# Tuning a nanobody against alanyl-tRNA synthetase

The target is alanyl-tRNA synthetase from Gemmataceae, possibly a single domain of it.

Target sequence: MRALIATLALVTGQFGFAEQPAKKDLPKPLPDNVIKAWKDAGATVGWMKVEASGVLSFVEKPEAGAIPAFRFLKWKDGVVGKLPAPEASFGLDLAKTEVTDAGLKELANLKNLASLALCETKVTDAAVEALQKVLPKCFIFHC

Starting nanobody, numbered sequentially along the chain: QVQLQESGGGLVQAGGSLRLSCAASGNISSFFEMGWYRQAPGKEREFVAAIYSGGITKYADSVKGRFTISRDNAKNTVYLQMNSLKPEDTAVYYCASDYDDYWGQGTQVTVSS

This is the structural model for those sequences.
């Protein structure tokens, strides 16, 4: 009986000593039709969070404190402006793309855009400030 | 479903201070963002302050240096300390999480001159 007691204690140790996030604590994905449209346009689907340093991170699996997000490796004018705008908070990672100030204007109608990564792009501080006024609650990381 | 409840509003003289609280029914450390928004009569709702999952804060230009957002994860509560209040800060203040996925009912702040 007693090896079973020790085995049972080990099996339940995770339950008694460390709690994993409940499934309801993880962010929900965007609707499938929105995800499909953005993927068909070339986006990678993932999750975005603001790190303690202020850096935006893009990860493949949902984490507590993250939101659903899209990453483009290449920017093409006129693509994002035609996509269905998500109706829940989402992130967009455009780091290391050729997006310019003109391209940022395509983002102005994405009213639920909550985080935007723009490091290593051709956008100017002036364009980021202009976008920030249109999307005042968006966390924009530009370096 | 997450529920948010604001409190701490009221009537205050210009130059005074108020502290707003937002109690959440869920674990606030799991949210991407929690924030405060306000709506004055006849105006659009506007962003005031946010705190993100990593602890980074962000403020509207109109409140920088006067307002401070903070959180207490153990109490599942976010705070807005409002100092040096002006009549233009008069509004209904709303707590929201994960950008605008969840909203509270609002608390009235009135700043008299």
């Amino acid at each position: 009986m007693r090896a079973l007691i020790a085995t049972l204690a080990l099996v339940t140790g995770q339950f008694g000593f460390a709690e994993q996030p409940a499934k309801k604590d993880l962010p929900k994905p965007l609707p499938d039709n929105v995800i499909k449209a953005w993927k068909d346009a070339g986006a990678t689907v993932g999750w975005m969070k603001v790190e303690a340093s202020g850096v935006l991170s893009f990860v493949e699996k949902p984490e507590a404190g993250a939101i659903p997000a899209f990453r483009f490796l290449k920017w093409k004018d006129g693509v994002v402006g035609k996509l269905p705008a998500p109706e829940a908070s989402f992130g967009l990672d455009l780091a290391k793309t050729e997006v310019t100030d003109a391209g940022l204007k395509e983002l102005a109608n994405l009213k639920n855009l909550a985080s935007l990564a723009l490091c290593e792009t051709k956008v100017t501080d002036a364009a980021v400030e202009a976008l920030q006024k249109v999307l005042p609650k968006c966390f924009i990381f530009h370096c | 479903q997450v529920q948010l409840q604001e409190s701490g509003g009221g009537l205050v003289q210009a130059g005074g201070s108020l502290r707003l609280s937002c109690a959440a029914s869920g674990n606030i450390s799991s949210f991407f963002e929690m924030g405060w928004y306000r709506q004055a009569p006849g105006k659009e709702r506007e962003f005031v302050a946010a705190i993100y999952s990593g602890g980074i804060t962000k403020y509207a230009d109109s409140v920088k240096g006067r307002f401070t957002i903070s959180r207490d994860n153990a109490k599942n509560t976010v705070y807005l300390q409002m100092n040096s209040l002006k009549p233009e800060d008069t509004a209904v203040y709303y707590c929201a999480s994960d950008y605008d996925d969840y909203w509270g009912q609002g608390t009235q702040v009135t700043v008299s001159s």

All structures and outcomes here come from a structure prediction model rather than measurement, and real binding may differ.

## 1. What does F to T at position 31 do?

Binder F31, in CDR1, only grazes target G65. The change swaps its aromatic ring for a small polar side chain.

Prediction: The mutant ranks about the same as its parent, the best design so far, and is not kept. T31 also just brushes G65, so the ring seems to contribute little here. Binder N27 gains a hydrogen bond to target D25, with no evident benefit.

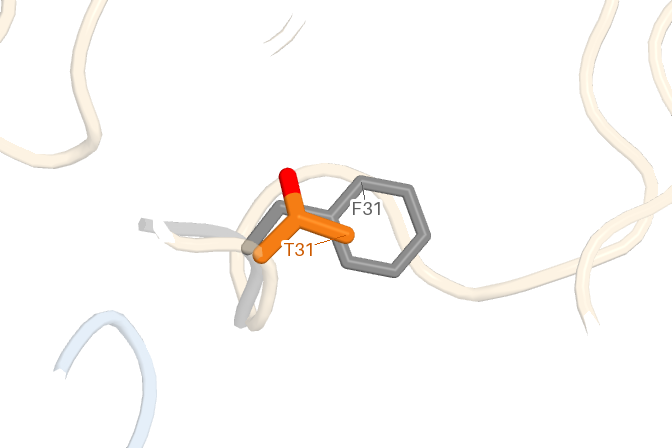
F to T at position 31, with the old side chain gray and the new one orange; target residues, blue in close-ups, are too distant to be drawn here. Only one of the repeated predictions is pictured each time, with dashes for its possible hydrogen bonds; the description keeps to bonds found in a majority of the models.

## 2. How does S to R at position 30 fare?

Binder S30, in CDR1, rests against target D25 and shares a backbone hydrogen bond with target G65.

Prediction: The change is predicted to boost binding, and this mutant becomes the parent. R30 keeps both contacts and adds a hydrogen bond to the backbone of target K24. Its longer reach, and a positive charge beside acidic D25, probably account for the gain.

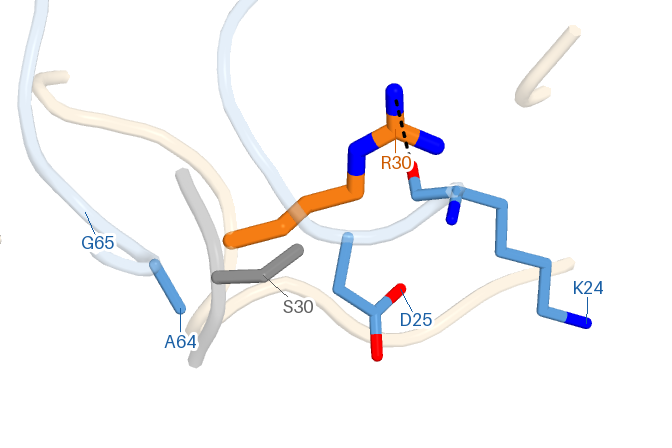
S to R at position 30, with target K24, D25, A64 and G65.

## 3. What follows from S to N at position 29?

Binder S29, also in CDR1, makes only glancing contact with target A64 and G65.

Prediction: The ranking is essentially unchanged, so S29 stays. N29 forms a backbone hydrogen bond with the backbone of target G65. Such a bond needs no particular side chain, which may be why asparagine offers no advantage.

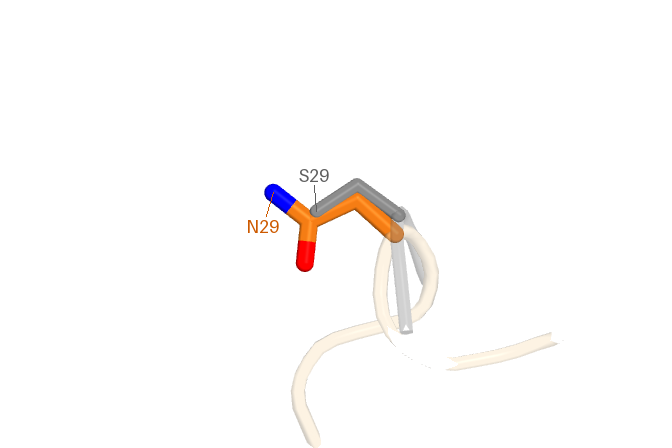
S to N at position 29, with no target residue near enough to draw.

## 4. What does R to V at position 30 do?

Binder R30 lies against target D25 and hydrogen-bonds to the backbones of target K24 and G65. Valine is short, branched and nonpolar.

Prediction: This mutant is predicted to bind worse, and R30 is retained. V30 loses all three contacts and leans on target A64 instead. Serine and arginine both held D25 and G65, suggesting that this spot suits a polar residue.

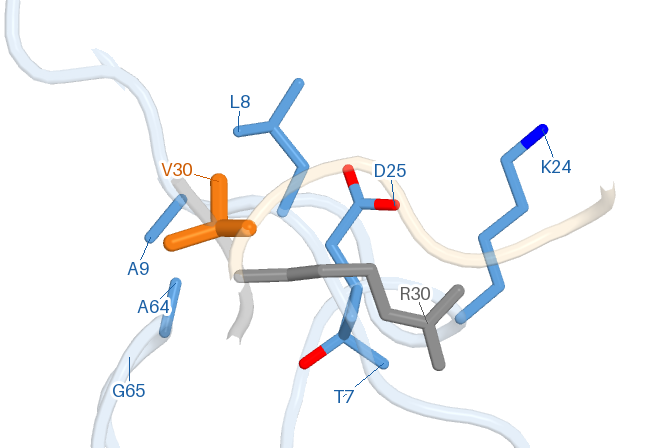
R to V at position 30, with target residues including K24, D25, A64 and G65.

## 5. How does Y to I at position 99 fare?

Binder Y99, in CDR3, sits against the nonpolar target residues P27 and I67. Isoleucine is hydrophobic but has no ring.

Prediction: The two designs are about level by the score, and the parent stands. I99 makes no lasting contact with the target, so the tyrosine's packing appears dispensable.

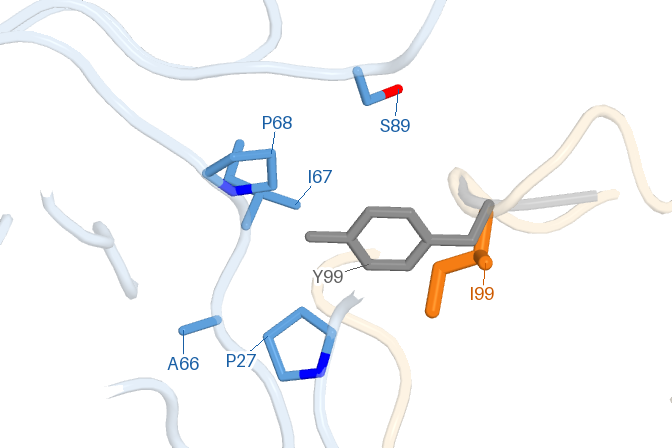
Y to I at position 99, with target P27, A66, I67, P68 and S89.

## 6. What about Y to F at position 99?

This change removes only the hydroxyl from binder Y99, the residue touching target P27 and I67.

Prediction: Predicted binding hardly moves, and the change is not kept. F99 meets a different patch, target L113, A114 and K137. A similar result with different partners suggests that no single packing arrangement is essential here.

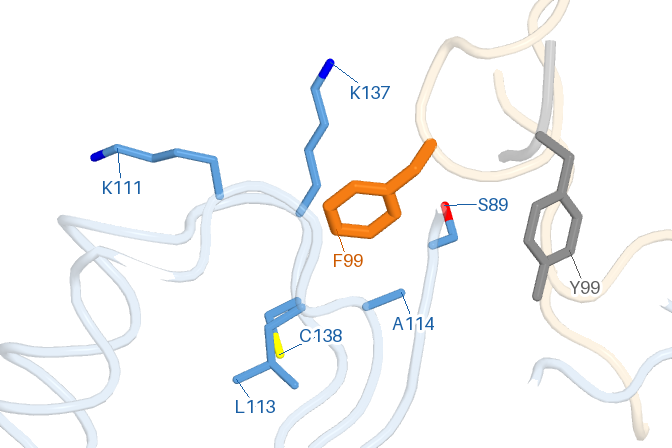
Y to F at position 99, with the parent laid onto the mutant's pose near target L113, A114 and K137.

## 7. What follows from Y to D at position 99?

A short, negatively charged side chain replaces binder Y99 and its contacts with target P27 and I67.

Prediction: The mutant ranks far worse and is dropped. The model cannot place it reliably on the target, so there are no new contacts to read. Since isoleucine was tolerated, the likely problem is the cost of putting a charge beside nonpolar surface, more than the missing ring.

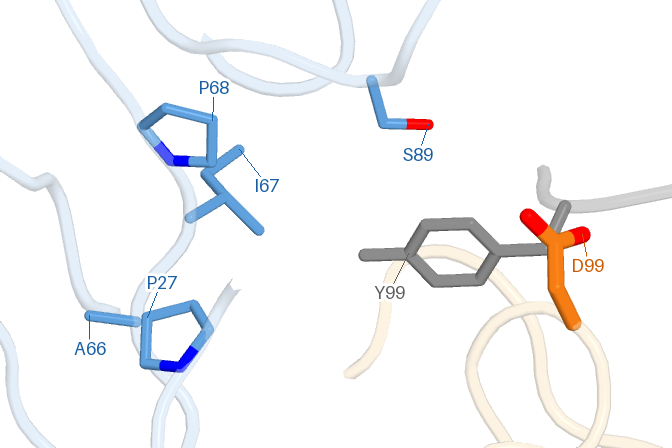
Y to D at position 99, with target P27, A66, I67, P68 and S89.

## 8. What does S to L at position 53 do?

Binder S53, in CDR2, nestles against target G65 and hydrogen-bonds to its backbone.

Prediction: The change is predicted to weaken binding greatly, so S53 remains. No dependable bound arrangement emerges. Leucine has no hydroxyl to offer and is probably too bulky for such a close approach to the target's main chain.

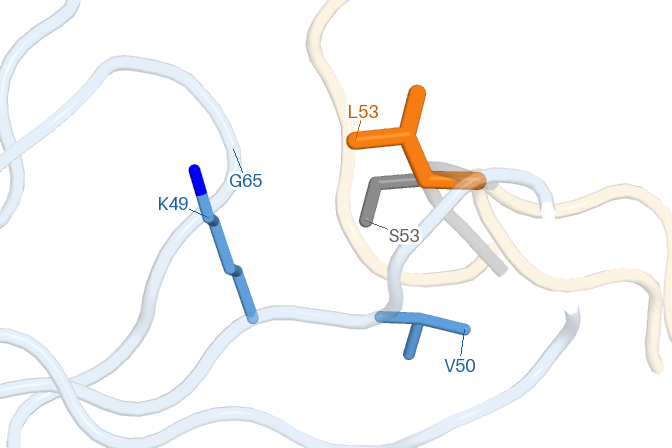
S to L at position 53, with target K49, V50 and G65.

## 9. How does I to R at position 56 fare?

Binder I56, in CDR2, presses against target V50, G54 and F139. Arginine brings extra length and a positive charge.

Prediction: The mutant is far inferior by the score, and the parent keeps I56. Its position on the target is uncertain. V50 and F139 form a hydrophobic patch, which plausibly cannot compensate a charged group for the water it must shed.

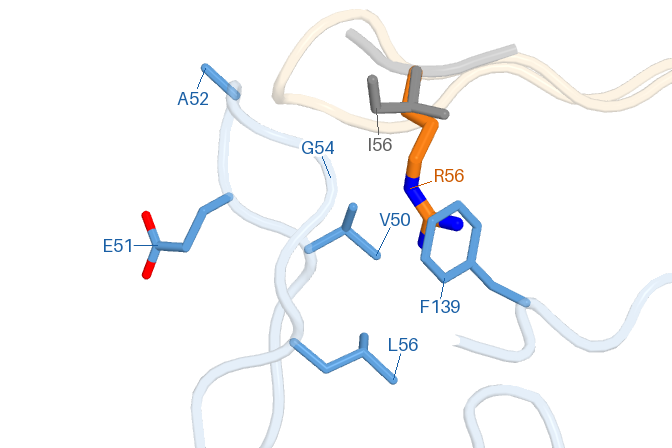
I to R at position 56, laid onto the parent's pose near target V50, G54 and F139.

## 10. What about Y to P at position 99?

Binder Y99 still contacts target P27 and I67. Proline is compact, and its ring restricts the backbone.

Prediction: This mutant ranks better and becomes the parent, carrying R30 and P99. P99 touches only I67. Binder K58 gains a hydrogen bond to the backbone of target C138, and binder D98 now bonds to target S89 through its side chain instead of its backbone. Binder F47 loses contact with target P136 and K137. Proline may help by setting the shape of CDR3, since its own contacts do not explain the gain.

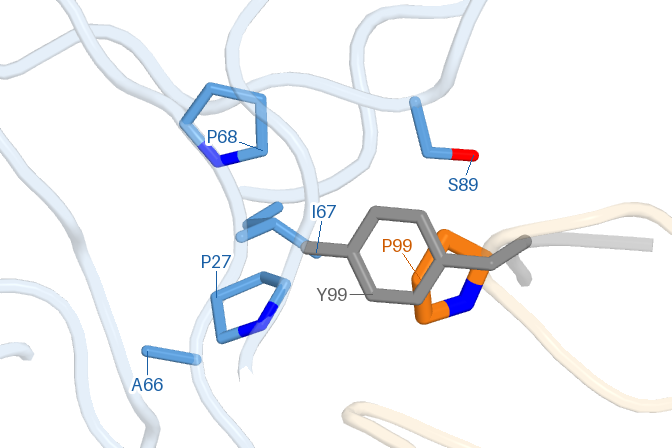
Y to P at position 99, with target P27, A66, I67, P68 and S89.

## 11. What follows from P to E at position 99?

Binder P99 rests on target I67. Glutamate is flexible and negatively charged.

Prediction: The change is predicted to diminish binding sharply, and P99 stays. The model finds no trustworthy placement. Lost rigidity may contribute, but the similar result with aspartate points to negative charge as the shared problem.

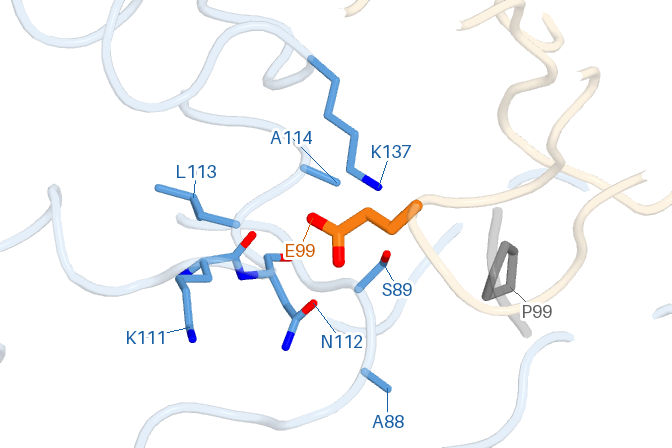
P to E at position 99, laid onto the parent's pose, with target residues including S89, L113, A114 and K137.

## 12. What does Y to L at position 52 do?

Binder Y52, in CDR2, lies against target V50 and F139 and hydrogen-bonds to the backbone of target K137.

Prediction: The mutant is predicted to bind far worse and is set aside. Its contacts cannot be assigned with confidence. Leucine lacks both the flat ring and the hydroxyl, so hydrophobic character alone seems insufficient, though this mutant cannot show which loss matters more.

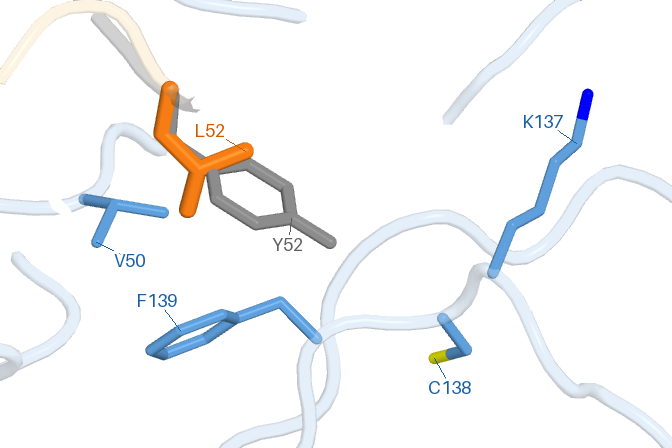
Y to L at position 52, laid onto the parent's pose beside target V50, K137, C138 and F139.

## 13. How does F to T at position 31 fare in the current parent?

Binder F31 still only skims target G65, but the parent now carries R30 and P99.

Prediction: This time the mutant ranks worse, so F31 is kept. T31 remains at the fringe of G65. Elsewhere, binder R30 gains contact with target A64, binder F32 loses target S115, and binder K58 loses its bond to the backbone of target C138. The effect is probably indirect, perhaps through loop shape. A change that is neutral in one parent can be costly in another.

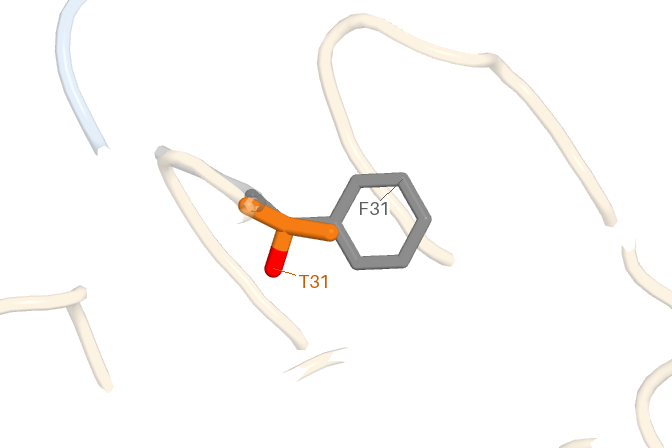
F to T at position 31, with no target residue close enough to show.

## 14. What about Y to E at position 52?

Glutamate replaces binder Y52, which touches target V50 and F139 and bonds to the backbone of target K137.

Prediction: By the score this mutant is far inferior, and the parent is unchanged. No reliable complex is modelled. The change removes the ring and brings a charge to a hydrophobic patch, and either could be responsible.

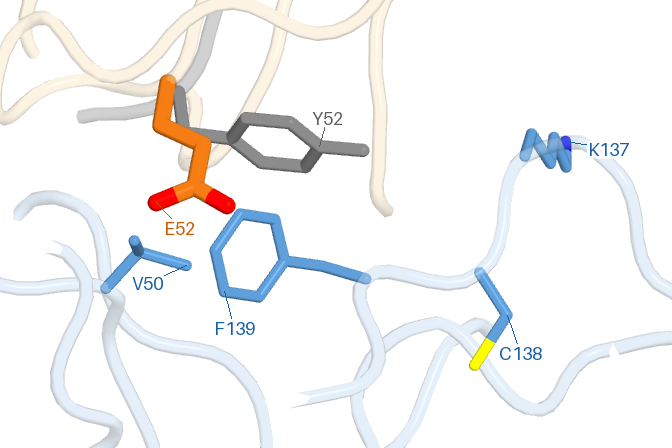
Y to E at position 52, laid onto the parent's pose beside target V50, K137, C138 and F139.

## 15. What follows from Y to W at position 52?

A larger aromatic side chain replaces binder Y52, with its packing against target V50 and F139 and its bond to the backbone of target K137.

Prediction: The change is predicted to strengthen binding and is carried forward. W52 keeps V50 and F139 but gives up the K137 bond. Binder S29 gains a backbone hydrogen bond with target G65, while binder I56 loses target V50 and binder K58 loses its bonds to target Q132 and C138. Taken with leucine and glutamate, this suggests that a broad aromatic face matters more here than tyrosine's hydrogen bond.

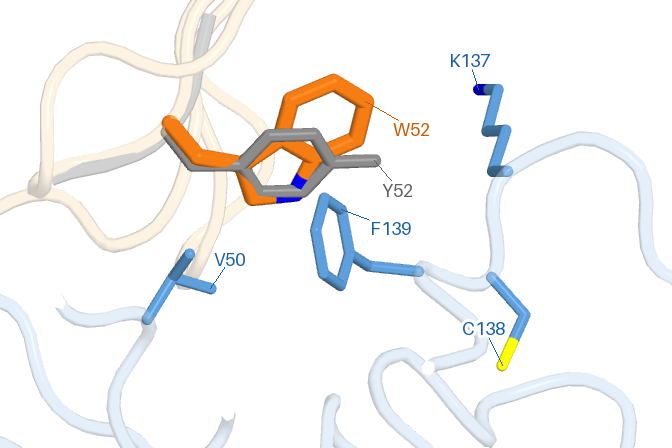
Y to W at position 52, with target V50, K137, C138 and F139.

## What this target wants from a binder

The best design combines S to R at position 30, Y to W at position 52 and Y to P at position 99. It ranks far better than the start, and its interface is predicted with confidence.

Final sequence: QVQLQESGGGLVQAGGSLRLSCAASGNISRFFEMGWYRQAPGKEREFVAAIWSGGITKYADSVKGRFTISRDNAKNTVYLQMNSLKPEDTAVYYCASDPDDYWGQGTQVTVSS

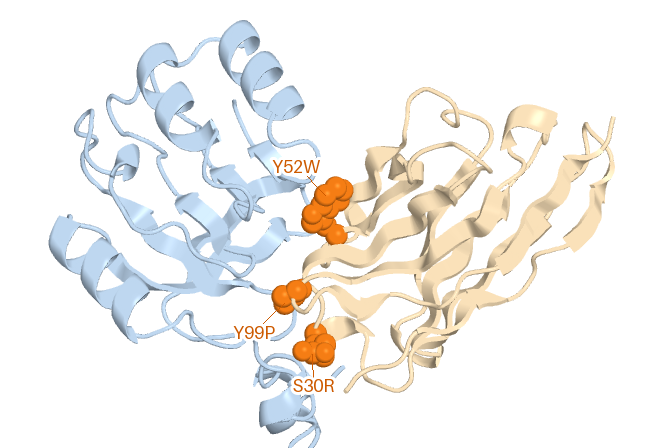
The final complex, with the target pale blue, the binder pale orange and the side chains that differ from the start as orange spheres.

In CDR2, the predictions favor covering the target's V50 and F139 patch with a large aromatic residue at binder position 52, best of those tried as tryptophan, alongside nonpolar I56. They favor small, polar S53 against the backbone of target G65. Binder G54, never varied, makes a backbone hydrogen bond with target V50.

In CDR1, they favor arginine at position 30 beside target D25, and keeping F31 despite its slight contact. In the final model, binder N27 also bonds to D25, and the backbones of binder S29 and R30 hold target G65. Binder F32 contacts target V50, I67, A114 and S115, and binder framework residue Y37 meets target K137, though neither was varied.

In CDR3, they favor proline at position 99 against target I67, next to the bond from binder D98 to target S89. Tyrosine, phenylalanine and isoleucine are tolerated there.

The predictions argue most strongly against an acidic residue at binder position 99, leucine or glutamate at 52, leucine at 53 and arginine at 56. Valine at 30 and, in the later parent, threonine at 31 carry smaller predicted costs.